Biochemist: A tyrosine stands out in the tail of our target, 5-hydroxyisourate hydrolase, where a nanobody meets a surface of strands and loops.

The target sequence is: MSPITTHVLDIAKGSPAKNVPIQLESWINSEWQLLGRGSTNADGRLTNLLEPGSLAKGNYRISFDVEKYFISQNIESFFYPVVRIEFEILNPEQHYHVPLLLSPFGYSTYRGS

The starting nanobody is: QVQLVESGGGLVQAGDSLRLSCAASGRTTSIVFMGWFRQAPGKERERVASIMLGNDKADYADSVKGRFTISRDNAKRTLYLQMNTLKPEDTAVYYCAAVSRRMQIYWGQGTQVTVSS

The predicted pose of the binder on its target:
Amino acid sequence: MSPITTHVLDIAKGSPAKNVPIQLESWINSEWQLLGRGSTNADGRLTNLLEPGSLAKGNYRISFDVEKYFISQNIESFFYPVVRIEFEILNPEQHYHVPLLLSPFGYSTYRGS
Amino acid sequence: QVQLVESGGGLVQAGDSLRLSCAASGRTTSIVFMGWFRQAPGKERERVASIMLGNDKADYADSVKGRFTISRDNAKRTLYLQMNTLKPEDTAVYYCAAVSRRMQIYWGQGTQVTVSS
């Protein structure tokens, strides 16, 4: 189980957002370095971004290619090409869930459970 | 568990107003988002209006802006949709939905709104 997971819900349609490309980066040596990537499954989840036990203290950024998703849904009017969420991990032994409630002109995120 | 019960639907004429209510019960303290969705015959379900519970930020589908208003009471257990200047195109089953911090989606059973010309 990846120590960082995510879940994307399309709240304009009221459904999971499938096939949203996602990448996870960490801030190392004054650069963002790619740690993992994937796409959401049919339930809108991505649970295999990192190997178990591989988390370290530091700053992370998760990026959602929401433009690719919107285009795949025949939505041509949207405000965000990418949603990037930066967060800090102080206790690498915990699990971190970073969900996205997504619509074409707004989004919300919070630390999930 | 969270249970949602809609009420207030019915048959009205074009130009009329209608107010929908959604009573929420159960473990409602974990809810971060509530909204109204509708599904007309032969169409996919669509969001009509929604509200984020943390800041009461409302959002509306373009087709209902200026006509519909989402609100909730001070106890935060009832969600309302005030629907003014109703059109035949608003005919649908209207559903209340809630999303928890764990991203579980809860749905009501729906209430029918029919707008005759």

Structural biologist: That is the target's Tyr110, numbering each chain sequentially rather than by an antibody scheme. Every structure and effect here comes from comparing computed models, and nothing is measured. Swaps are always in the nanobody, made on the best design so far, the reference.

Biochemist: Can the I105E variant, in CDR3, out-bind the starting design?

Structural biologist: No, it is predicted to fall short. Ile105 rests on the target's Leu9, whereas the glutamate variant finds no reliable binding position. A charge probably suits that greasy spot poorly.

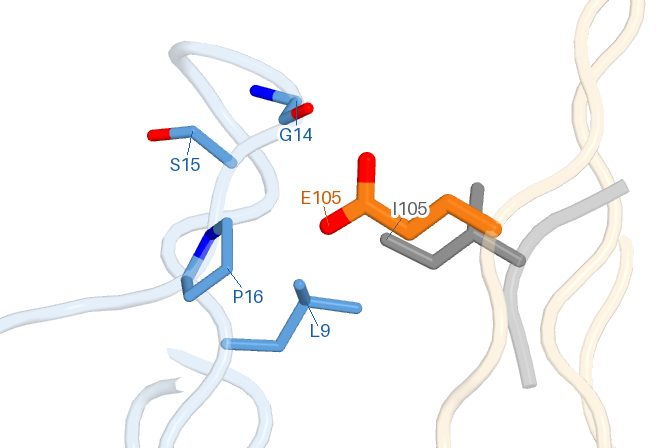
I105E near the target's Leu9, Gly14 and Ser15, with the old side chain gray, the new one orange and target residues blue. Here and below, any dashes link polar atoms that lie close in one sampled model; the text goes by what most predictions agree on, which may be fewer bonds.

Biochemist: Would I105F hurt how the nanobody sticks?

Structural biologist: No, it should help, actually. The ring keeps the target's Leu9 and also reaches Gly14 and Ser15, plausibly a better hydrophobic fit. Nearby, a hydrogen bond to the target's Tyr110 passes from the nanobody's Ser100 to its Arg101. Phe105 enters the reference.

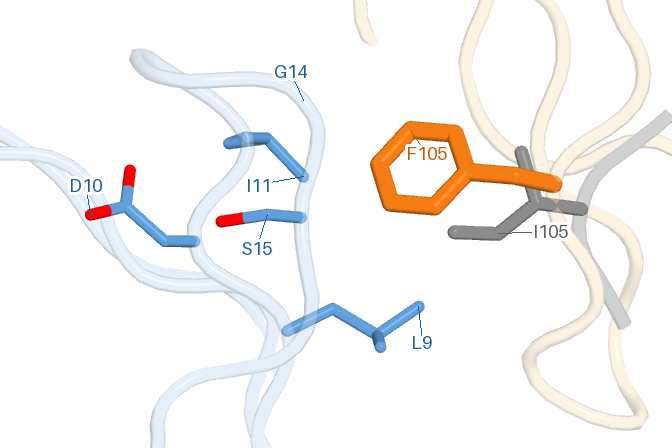
I105F beside the target's Leu9, Gly14 and Ser15.

Biochemist: Suppose I say M103S, also in CDR3, impairs recognition. True?

Structural biologist: Not true; predicted recognition improves greatly. Methionine lies against the target's His7, Leu9, Pro99 and Leu101. Serine gives up the leucines but hydrogen-bonds to His7 and His97, with a backbone bond to His7 too. The nanobody's Phe33 and Phe37 gain contacts, and its Ser100 recovers the Tyr110 bond. A small polar group seems to let the surfaces settle together. Ser103 stays.

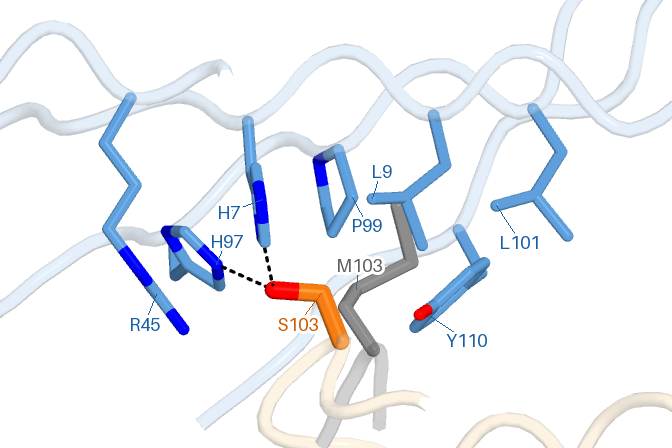
M103S among the target's His7, His97, Pro99 and Leu101.

Biochemist: Is it correct that L53I, K57R and S100D together outperform the reference?

Structural biologist: Incorrect; predicted binding is on par, so none is kept. In CDR2, position 53 makes no lasting contact either way, and Arg57 only grazes the target's Tyr107. Asp100 preserves the bond to the target's Tyr110, which uses the backbone and so needn't depend on serine.

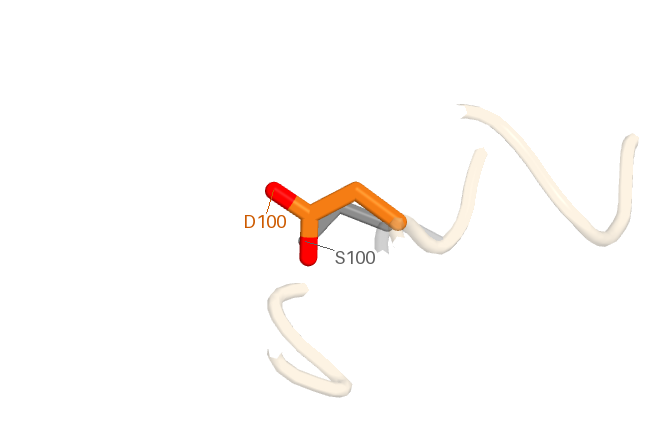
S100D, with no target residue close enough to draw.

Biochemist: Can the variant with M52I, G54A and Q104N beat the reference?

Structural biologist: No, the prediction is a tie. Ile52 loosens methionine's hold on the target's Leu101 and Ser108, position 54 stays out of contact, and Asn104 turns a faint touch on the target's Arg45 into a hydrogen bond. Loss and gain may cancel. The reference stands.

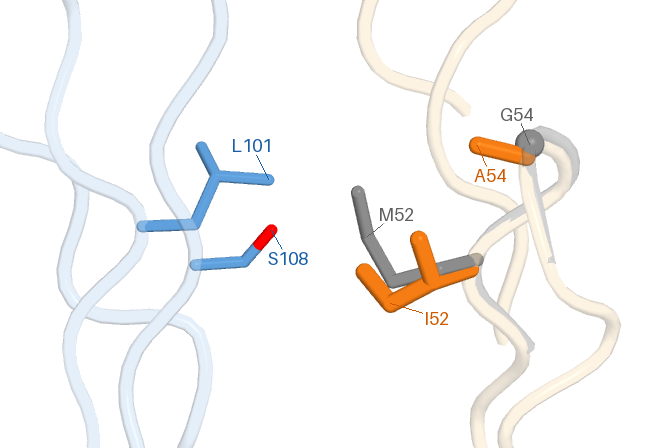
M52I and G54A, with the target's Leu101 and Ser108.

Biochemist: Would combining R102A, S103E and F105W hurt?

Structural biologist: Yes, it's predicted to hurt badly. Position 102 remains marginal. Glu103 bonds to the target's His97 and Tyr110 but no longer to His7, while Trp105 trades the target's Ser15 for Ile11. The nanobody's Phe33, Phe37 and Ser100 each lose a contact. Added bulk may disturb the fit, though no single swap can be blamed.

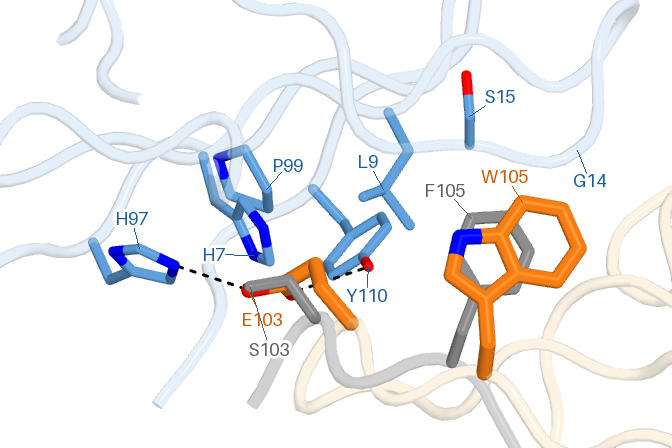
S103E and F105W near the target's His7, Leu9 and His97.

Biochemist: S100Y would impair recognition. True?

Structural biologist: True, and severely, in the model. Yet the backbone bond to the target's Tyr110 survives, and the nanobody's Arg102 gains one to the target's Arg45. The contacts don't explain this loss.

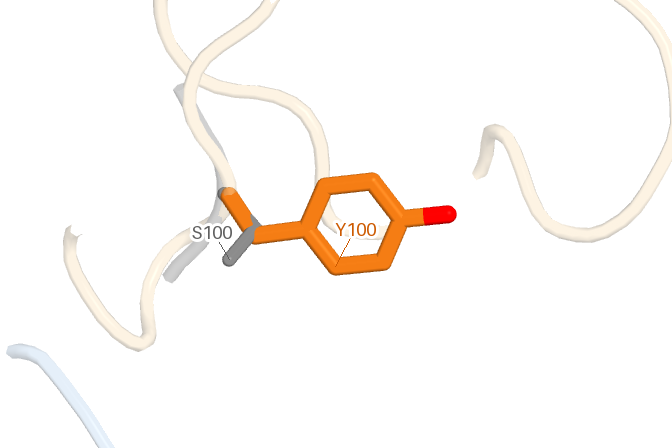
S100Y, with no target residue near enough to show.

Biochemist: Does the S103W variant outperform the reference?

Structural biologist: No, it is expected to underperform by a wide margin. Tryptophan touches more of the target, including Leu101 and Tyr110, but forfeits serine's side-chain bonds to the histidines. The nanobody's Phe33 and Met52 come off the target's Leu101, and its Phe37 off Ile11, suggesting that the ring props the interface apart.

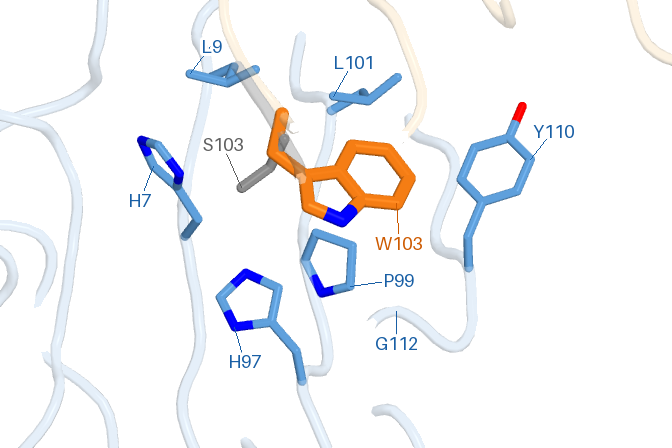
S103W amid the target's His7, His97, Leu101 and Tyr110.

Biochemist: Can R101F, R102M and S103P together out-bind the reference?

Structural biologist: No, they fall short in the prediction. Phe101 exchanges a backbone bond with the target's Ser113 for one with Tyr110 and lies along that tail, while Met102 bonds through its backbone to His97. Pro103 makes no hydrogen bonds to the histidines, and the nanobody's Phe33, Phe37 and Met52 shed contacts. Losing the hydroxyl may matter, but the swaps aren't separated.

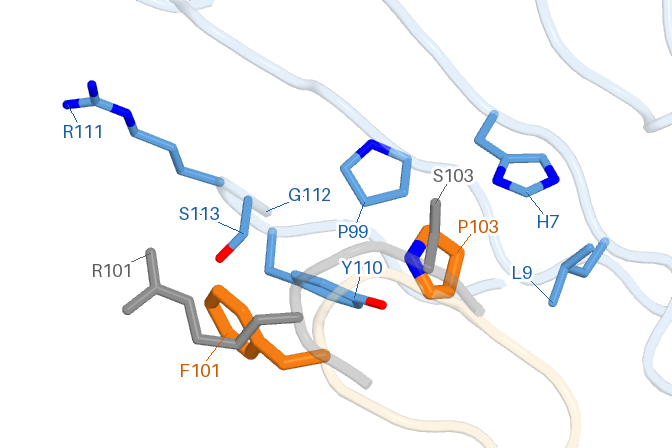
S103P and R101F with the target's His7, Pro99 and Tyr110 through Ser113.

Biochemist: Would S103N weaken the hold on the target?

Structural biologist: Yes, a large drop is predicted. Serine's bonds to the target's histidines give way to a complex the model cannot place with confidence. Polarity alone seems insufficient; size and bonding geometry probably count too.

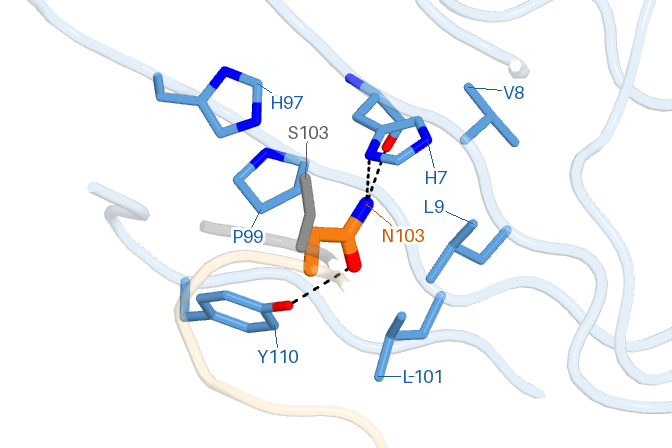
S103N near the target's His7, His97 and Pro99.

Biochemist: R102L, S103D and F105K together would impair recognition. True?

Structural biologist: True, predicted recognition suffers heavily, and no dependable arrangement emerges. This variant replaces the histidine-bonding serine and puts a charge where phenylalanine covers the target's Leu9. Either could be responsible, and Leu102's part is unknown.

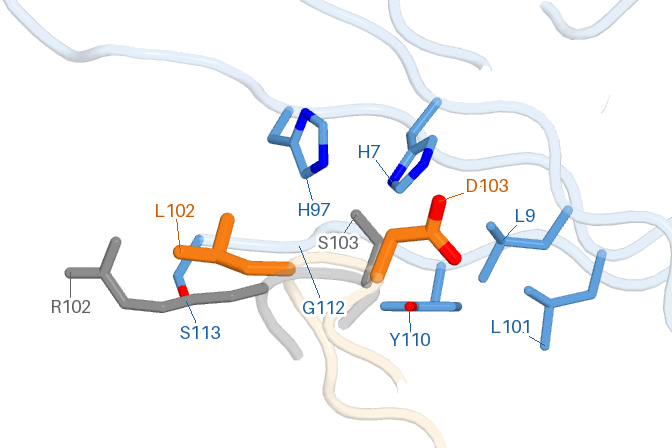
S103D and R102L, laid onto the reference's pose, near the target's His7, His97 and Ser113.

Biochemist: Is it correct that F105L binds better than the reference?

Structural biologist: Incorrect; computed performance is level, and Phe105 stays. Leucine loses the packing on the target's Leu9 and only brushes Gly14 and Ser15. So the ring appears dispensable, and contacts alone don't explain its earlier advantage over isoleucine.

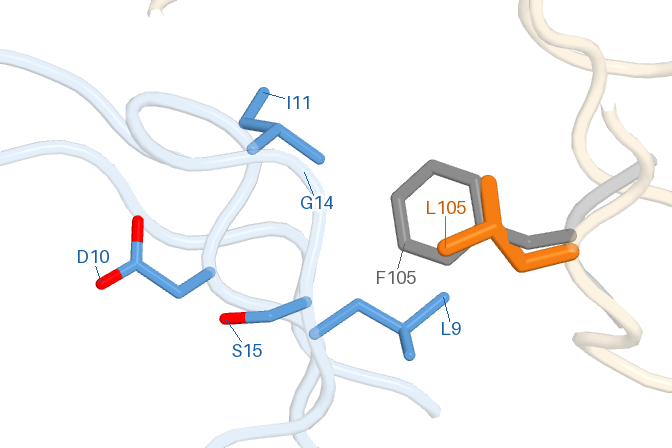
F105L beside the target's Leu9, Gly14 and Ser15.

Biochemist: Can F33Y, in CDR1, out-bind the reference?

Structural biologist: No, it is modelled as weaker. Both rings sit against the target's Ile11 and Leu101, so the contacts give no clear cause. Perhaps the hydroxyl is costly to bury beside these nonpolar side chains.

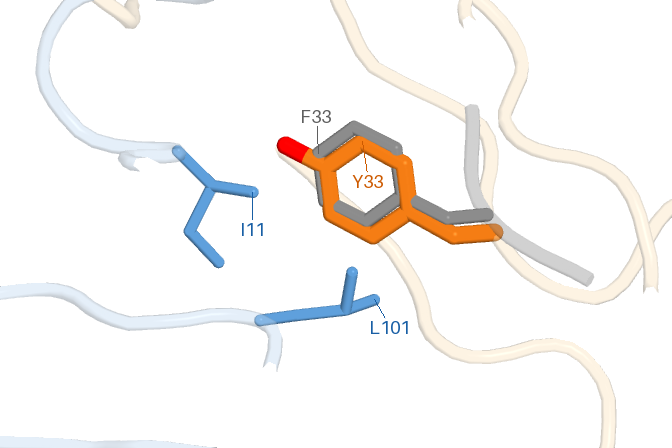
F33Y with the target's Ile11 and Leu101.

Biochemist: Would K57R, V99I and R102A together hurt?

Structural biologist: No, they should help, and all three join the reference. Valine at 99 touches the target's Leu9, and isoleucine extends to Leu101 as well. Arg57 skims the target's Tyr107, and position 102 remains peripheral. Fuller hydrophobic packing is a reasonable guess, but no variant isolates it.

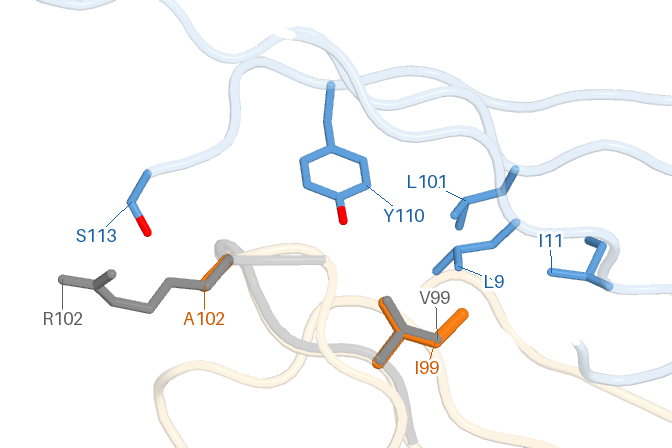
V99I and R102A near the target's Leu9, Leu101 and Ser113.

Biochemist: F33G would impair recognition. True?

Structural biologist: True, the predicted damage is large. Glycine abandons the target's Ile11 and Leu101, and the nanobody's Met52 loses the target's Ser108. Removing the ring likely leaves a hole in the hydrophobic contact.

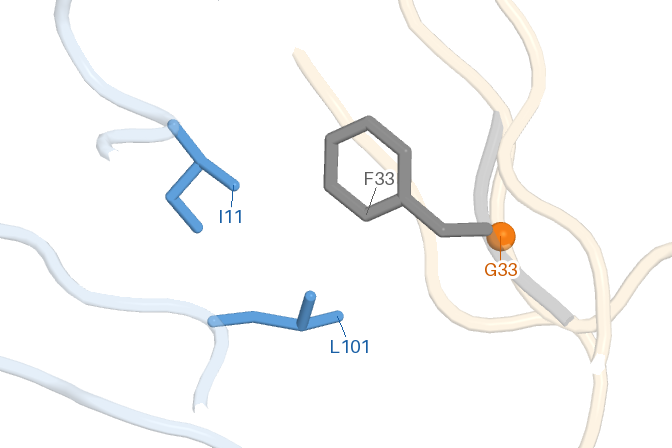
F33G with the target's Ile11 and Leu101.

Biochemist: Does R101N outperform the reference?

Structural biologist: No, it is predicted to be on par, and arginine stays. Asparagine drops the bond to the target's Arg111 backbone and the packing on Ser113, but retains the backbone-to-backbone bond with Ser113. The long side chain seems to add little.

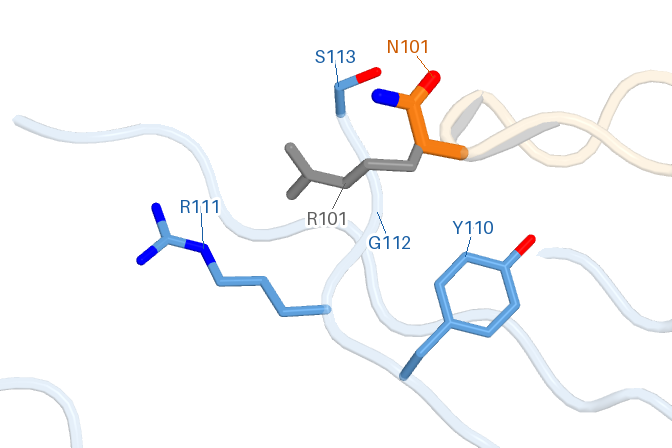
R101N alongside the target's Arg111, Gly112 and Ser113.

Biochemist: Which design comes out best overall?

Structural biologist: The one carrying K57R, V99I, R102A, M103S and I105F. Its interface is confidently modelled, and its predicted binding far exceeds the start's.

Its sequence is: QVQLVESGGGLVQAGDSLRLSCAASGRTTSIVFMGWFRQAPGKERERVASIMLGNDRADYADSVKGRFTISRDNAKRTLYLQMNTLKPEDTAVYYCAAISRASQFYWGQGTQVTVSS

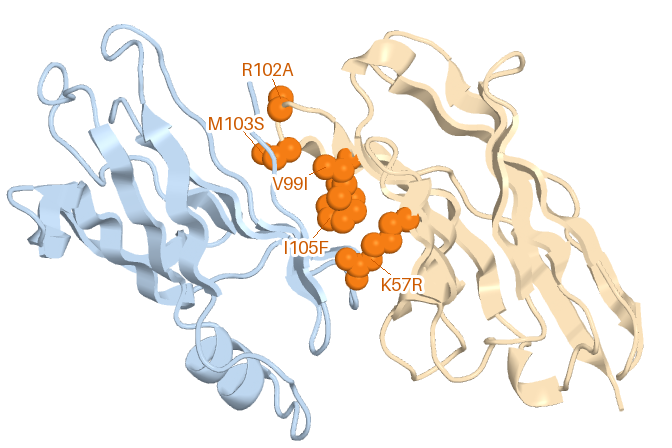
The final complex, target pale blue and nanobody pale orange, with side chains that differ from the start as orange spheres.

Biochemist: What does this target want from a binder?

Structural biologist: The predictions favor serine at nanobody position 103, bonding to the target's His7 and His97, next to hydrophobic cover for its Leu9, Ile11 and Leu101. On the nanobody, that means phenylalanine at 33, phenylalanine or leucine at 105, and perhaps isoleucine at 99. Positions 100 and 101 hold the target's tail largely through backbone bonds. Framework residues Phe37, Glu44, Arg45, Arg47 and Trp107 meet the target's Ile11 to Gly14 stretch, though their importance is untested. The models argue against larger side chains at 103, even polar ones, a charge at 105, tyrosine at 100, and either removing the ring at 33 or giving it a hydroxyl.